The binder covered a largely helical surface of bacterial 4a-hydroxytetrahydrobiopterin dehydratase. One stretch presented aromatic and aliphatic side chains around an arginine, and a second ran alongside it to the end of the chain.

Target sequence: MWAEDNGKLKKTFEFKDFQEAFGFMTRIAFIAEAHNHHPNWSNVYNKVFIELTTHDAGNTVTEKDRKLAQAIDNI

Starting antibody Fv: VH: QVQLVQSGAEVKKPGASVKVSCKAFGYTSDFYLIHWVRQAPGQGLEWVGWILTNLDAARYAQKFQGRVTMTRDTSISTAYMELSRLRSDDTAVYYCAREPLKGNWGFDSWGQGTMVTVSS VL: DIQMTQSPSSVSASVGDRVTIACQASQYIFSALNWYQQRPGKAPQLLIYKASTLQSGVPSRFSGSGSGTDFTLTINSLQPEDFATYYCQQGFILLPTFGGGTKLEIK

All structures and binding outcomes were computed, and none was tested experimentally. HC and LC mark the binder's heavy and light chains, each numbered sequentially. Every trial modified the best design so far, called the reference.

## Trial 1: LC Leu94→Asp

Against the reference, the LC Leu94→Asp variant lost heavily on predicted affinity. In CDR-L3, the leucine had rested against target Arg27, Phe30 and Ile31, whereas the variant could not be placed reliably. Burying a carboxylate beside hydrophobic residues probably cost more than the nearby arginine could repay.

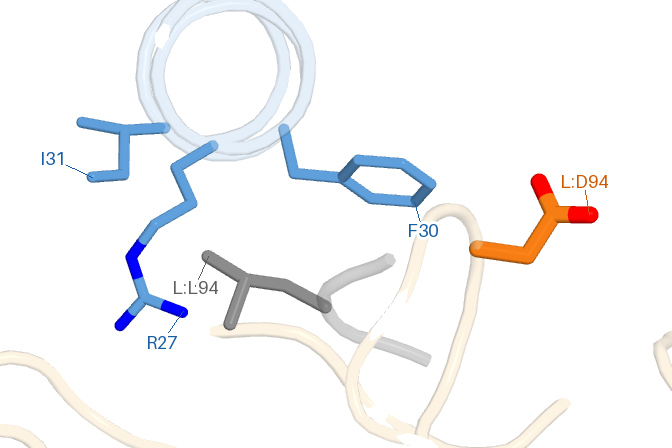
LC Leu94→Asp is overlaid on the earlier pose, with the old side chain gray, the new one orange, and target Arg27, Phe30 and Ile31 blue. Each close-up shows one of several predicted models, with close polar atoms joined by dashes; the text follows the consensus of the predictions, so the two can differ.

## Trial 2: HC Leu55→Ile and HC Gly103→Asp

The variant with HC Leu55→Ile and HC Gly103→Asp was a worse predicted binder than the reference. In CDR-H2, isoleucine kept leucine's contacts with target His35 and Lys67. In CDR-H3, glycine had grazed target Arg27, and aspartate only brushed target Glu20, Arg27 and Ile75. Altered branching, an unpaired charge or lost glycine flexibility could each have been responsible.

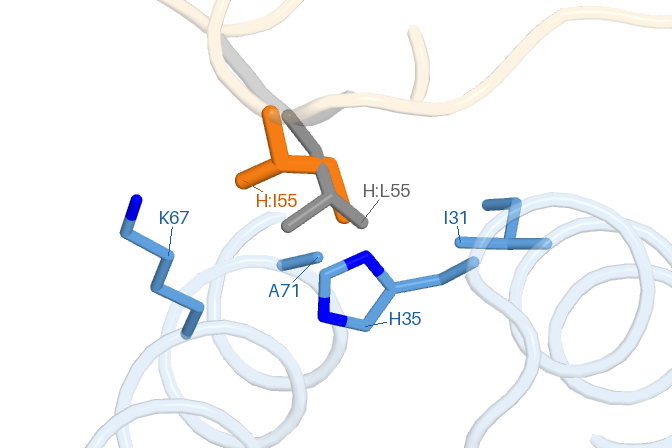
HC Leu55→Ile is shown with target Ile31, His35, Lys67 and Ala71.

## Trial 3: HC Leu33→Trp

Relative to the reference, HC Leu33→Trp was predicted to strongly disfavor complex formation. This CDR-H1 leucine had made only glancing contact with target Arg27, and tryptophan left no dependable binding arrangement. The position probably lacked room for an indole ring.

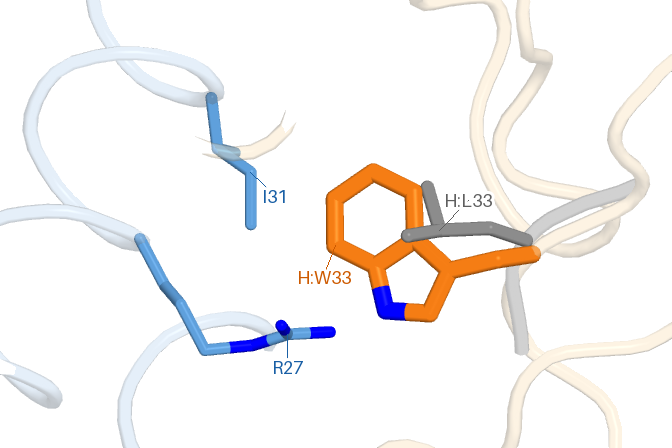
HC Leu33→Trp is overlaid on the earlier pose beside target Arg27 and Ile31.

## Trial 4: LC Leu94→Ile

The LC Leu94→Ile variant lost to the reference on computed affinity. Both isomers lay against target Arg27, Phe30 and Ile31, so the contacts did not explain the loss. Together with the aspartate result, this suggested that the site valued leucine's shape as well as its hydrophobicity.

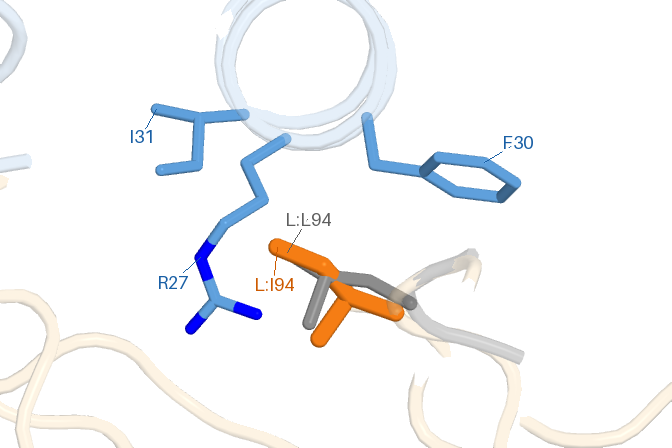
LC Leu94→Ile is shown with target Arg27, Phe30 and Ile31.

## Trial 5: HC Trp105→Tyr and LC Ala32→Phe

Combining HC Trp105→Tyr with LC Ala32→Phe gave a better predicted binder, which became the reference. In CDR-L1, alanine had made no lasting contact, while phenylalanine reached target Gln19 and Gly23. Nearby, LC Phe30 gained contact with target Phe18, and the LC Ser31 backbone hydrogen-bonded to target Gln19.

Neither residue at HC 105, in CDR-H3, engaged the target steadily at this stage. A helical glycine leaves a shallow hollow that a ring can cover, which offered a plausible explanation, but neither swap was tested alone.

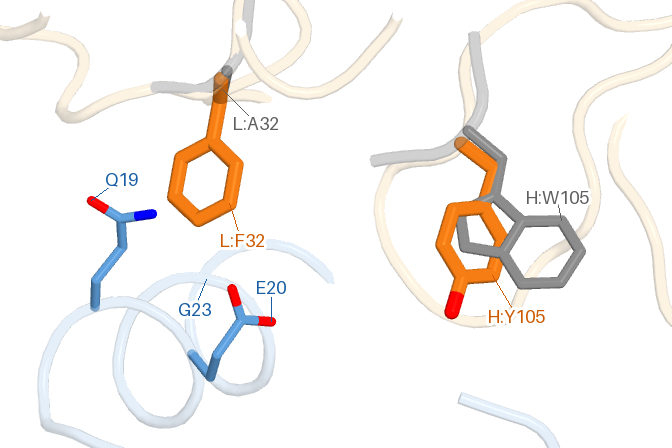
LC Ala32→Phe and HC Trp105→Tyr are shown with target Gln19, Glu20 and Gly23.

## Trial 6: HC Leu52→Phe

HC Leu52→Phe was predicted to favor complex formation relative to the reference, and it was kept. This CDR-H2 leucine had touched target Ile31, and phenylalanine spanned both Ile31 and Ala71. HC Leu55 also gained contacts with target Leu68 and Ala71. The larger ring apparently filled nonpolar space between the two helical stretches.

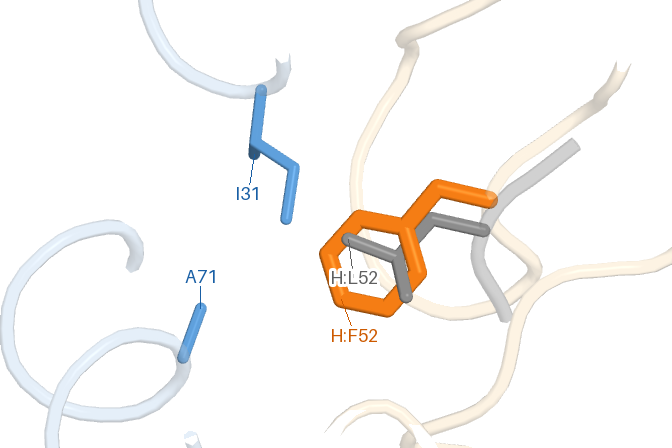
HC Leu52→Phe is shown with target Ile31 and Ala71.

## Trial 7: HC Ala57→Leu

Against the reference, HC Ala57→Leu lost by a wide margin on modelled affinity. The CDR-H2 alanine had sat against target Ala34 and His35, while leucine met target Phe30 and Ala34 in a shifted pose. HC Leu55 gained target Ile31, but HC Trp50 lost it, and HC Phe31 left target Gln70 and Ala71. Extra bulk at this close approach seemed to lever the binder out of position.

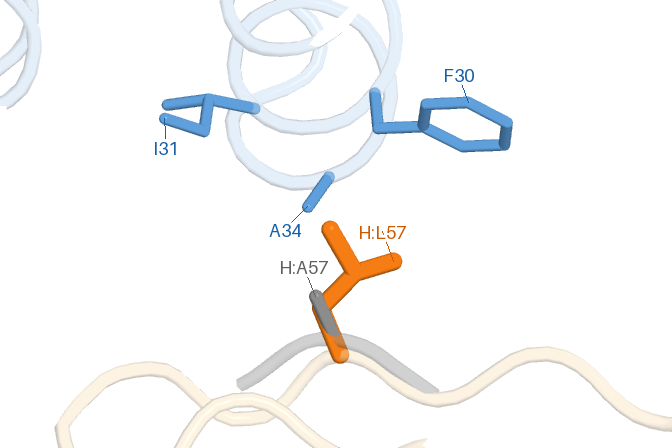
HC Ala57→Leu is shown with target Phe30, Ile31 and Ala34, the old binder overlaid on the new pose.

## Trial 8: LC Phe92→His

The LC Phe92→His variant was a far worse predicted binder than the reference. Both rings contacted target Phe22 from CDR-L3, but with histidine, LC Ile93 lost target Thr26 and HC Leu55 lost target Leu68. The smaller, more polar imidazole was probably a poor partner for the target's phenyl ring.

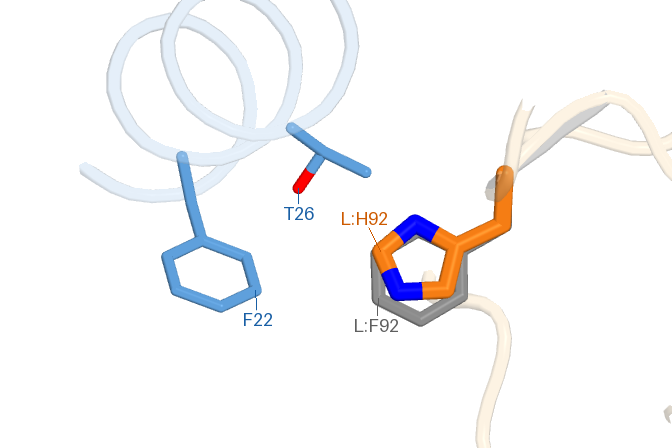
LC Phe92→His is shown with target Phe22 and Thr26.

## Trial 9: HC Asp56→Leu and HC Glu99→Leu

Together, HC Asp56→Leu and HC Glu99→Leu were predicted to disfavor complex formation relative to the reference. HC 56 bonded to target His35 through its backbone, so that hydrogen bond survived. In CDR-H3, however, the salt bridge from HC Glu99 to target Arg27 gave way to a faint touch. Losing this charge pair was the likelier cause, though it was not isolated.

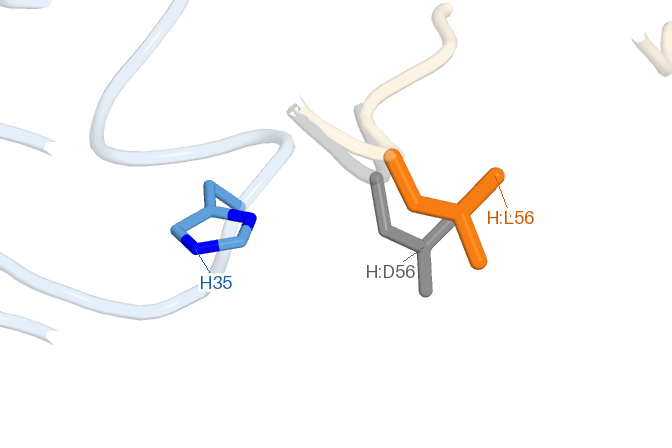
HC Asp56→Leu is shown with target His35.

## Trial 10: LC Leu95→Phe

LC Leu95→Phe lost to the reference on predicted affinity. The CDR-L3 leucine had fitted against target Phe30, which the new ring only skimmed. LC Leu94 regained target Ile31, a contact lost in trial 6, but HC Trp50 parted from target Phe30 and HC Leu55 from target Leu68. The rigid ring probably fitted poorly where both chains converged.

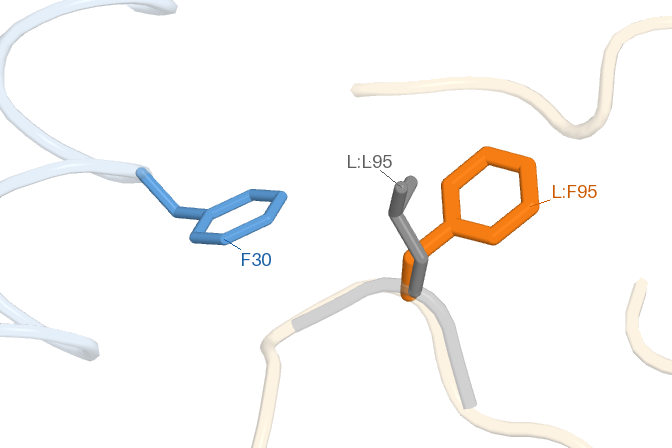
LC Leu95→Phe is shown with target Phe30.

## Trial 11: LC Gly91→Ala

The LC Gly91→Ala variant was a better predicted binder than the reference and replaced it. Glycine had held no persistent contact, whereas the alanine backbone hydrogen-bonded to target Arg27. HC Lys102 also gained a backbone-to-backbone bond with target Ile75, although HC Leu101 lost target Ile31 and LC Ile93 lost target Thr26. Alanine restricts backbone motion, so it may have steadied CDR-L3 in a useful conformation.

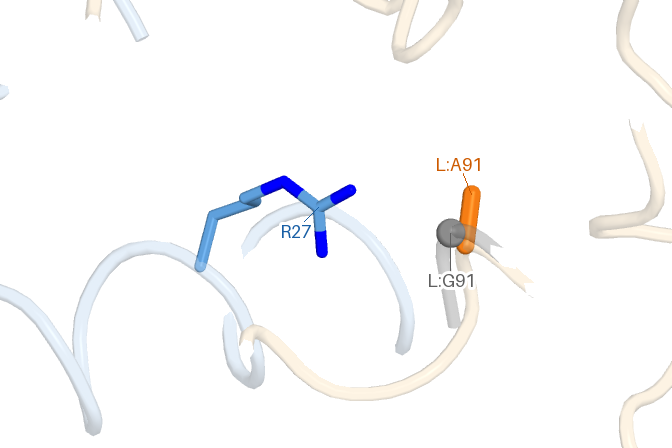
LC Gly91→Ala is shown with target Arg27.

## Trial 12: HC Phe31→Trp

Relative to the reference, HC Phe31→Trp strongly disfavored complex formation in the predictions. Either CDR-H1 ring lay against target Gln70, Ala71 and Asn74. Elsewhere, HC Trp50 lost target Phe30 and HC Leu55 lost target Ala71. HC Leu101 traded packing against target Arg27 for a backbone hydrogen bond to it, and gained target Ile31 and Asn74. Accommodating the indole seemingly disturbed the wider interface.

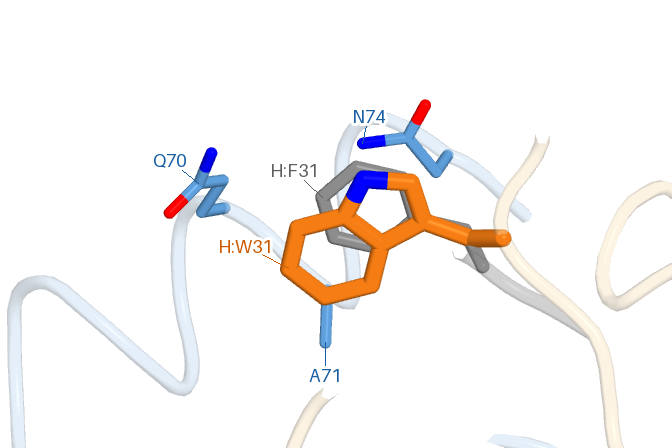
HC Phe31→Trp is shown with target Gln70, Ala71 and Asn74.

## Trial 13: HC Lys102→Leu and LC Phe32→Tyr

The variant with HC Lys102→Leu and LC Phe32→Tyr fell far behind the reference on computed affinity. The CDR-H3 lysine had bonded to the backbones of target Asp73 and Ile75 and leaned on Asn74, while the phenylalanine had covered target Gln19 and Gly23. No trustworthy pose emerged for the variant. Removing an amine near the target's chain end or crowding in a hydroxyl might have been to blame.

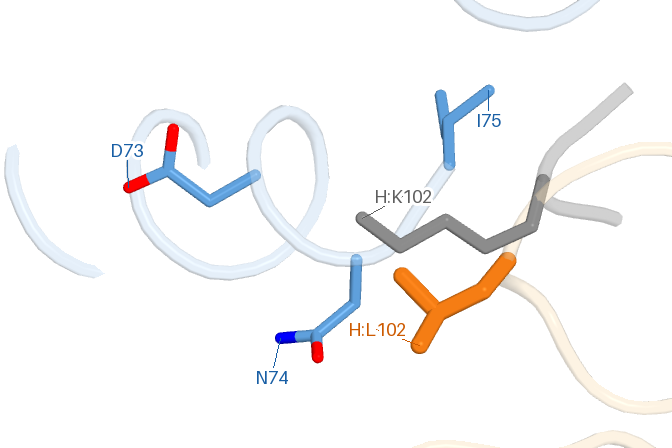
HC Lys102→Leu is shown with target Asp73, Asn74 and Ile75.

## Trial 14: HC Leu55→Tyr and LC Phe32→Asn

HC Leu55→Tyr with LC Phe32→Asn gave a much worse predicted binder than the reference. The leucine had nestled among target His35, Lys67, Leu68 and Ala71, and the phenylalanine against target Gln19 and Gly23. The variant's placement was too uncertain to assign contacts. Tyrosine may have overfilled one site, or asparagine underfilled the other.

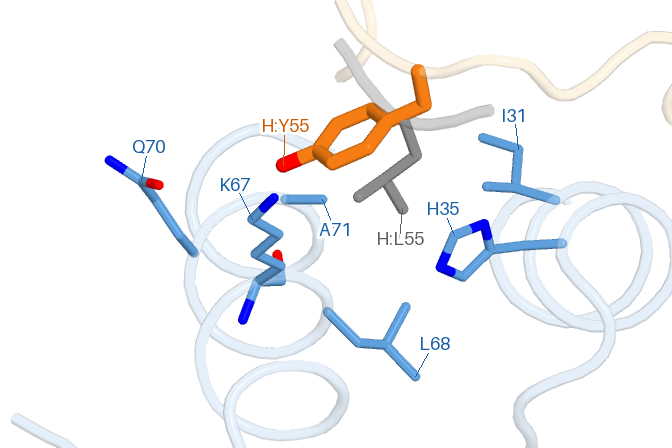
HC Leu55→Tyr is overlaid on the earlier pose near target His35, Lys67, Leu68 and Ala71.

## Trial 15: HC Tyr105→Asn

HC Tyr105→Asn was predicted to disfavor complex formation relative to the reference. By now, the tyrosine hydrogen-bonded to the backbones of target Gly23 and Phe24 and pressed against target Gly23 and Arg27. Asparagine made no stable contact, probably because it was too short. Some contacts formed elsewhere, but the bonds from LC Ala91 to target Arg27 and from HC Lys102 to target Ile75 disappeared.

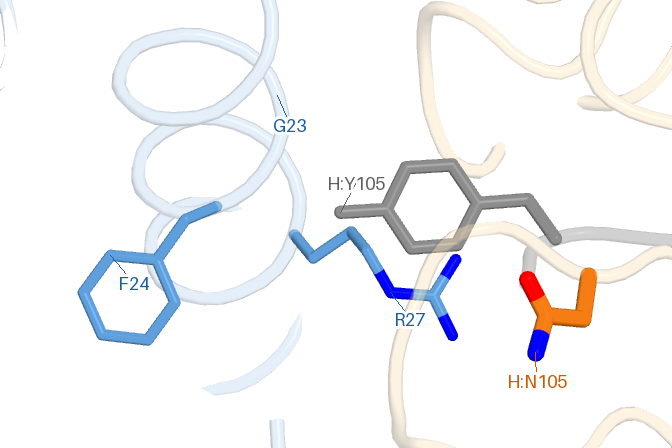
HC Tyr105→Asn is shown with target Gly23, Phe24 and Arg27.

## Trial 16: LC Ser31→Asn

LC Ser31→Asn roughly tied with the reference on predicted affinity and was not kept. Both CDR-L1 side chains hydrogen-bonded to target Gln19. Asparagine lost serine's backbone bond to that residue but added packing against it, apparently an even exchange.

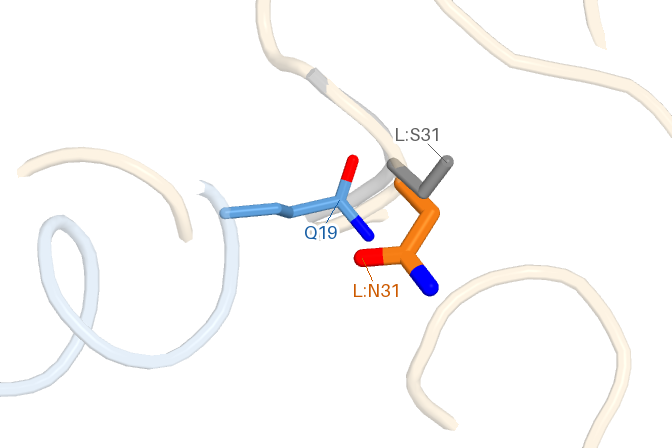
LC Ser31→Asn is shown with target Gln19.

## What the predictions favored

The best design came from trial 11 and carried HC Leu52→Phe, HC Trp105→Tyr, LC Ala32→Phe and LC Gly91→Ala. Its interface was modelled with confidence, and its predicted binding was far better than that of the starting design.

Final sequence: VH: QVQLVQSGAEVKKPGASVKVSCKAFGYTSDFYLIHWVRQAPGQGLEWVGWIFTNLDAARYAQKFQGRVTMTRDTSISTAYMELSRLRSDDTAVYYCAREPLKGNYGFDSWGQGTMVTVSS VL: DIQMTQSPSSVSASVGDRVTIACQASQYIFSFLNWYQQRPGKAPQLLIYKASTLQSGVPSRFSGSGSGTDFTLTINSLQPEDFATYYCQQAFILLPTFGGGTKLEIK

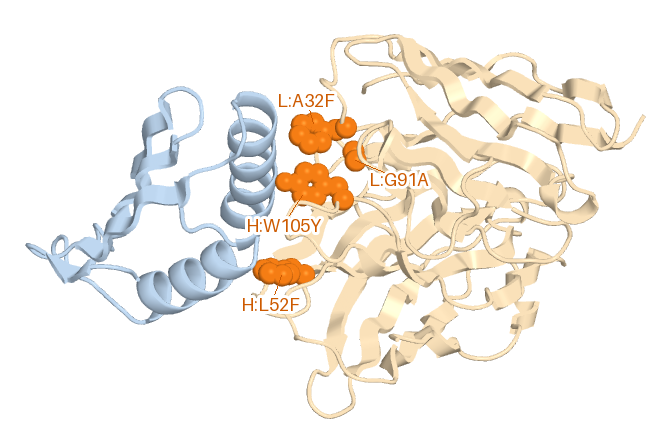
The final complex is shown with the target pale blue, the binder pale orange and the changed side chains as orange spheres.

The predictions favored closely fitted hydrophobic side chains. Phenylalanine suited HC 52 between target Ile31 and Ala71, HC 31 beside target Ala71, and LC 92 against target Phe22. Leucines at LC 94 and LC 95 suited target Phe30, and a small alanine at HC 57 suited target Ala34. Around target Arg27, they favored tyrosine at HC 105 and alanine at LC 91, while LC 31 accepted either serine or asparagine. Support for HC Leu55, the HC Glu99 salt bridge, HC Lys102 and LC Phe32 was less direct, since these changed only in paired swaps.

The predictions argued against extra bulk at HC 31, HC 33, HC 57 and LC 95, a polar ring at LC 92, and negative charge or altered branching at LC 94. They favored added size where it appeared to reach unused target surface or steady a loop.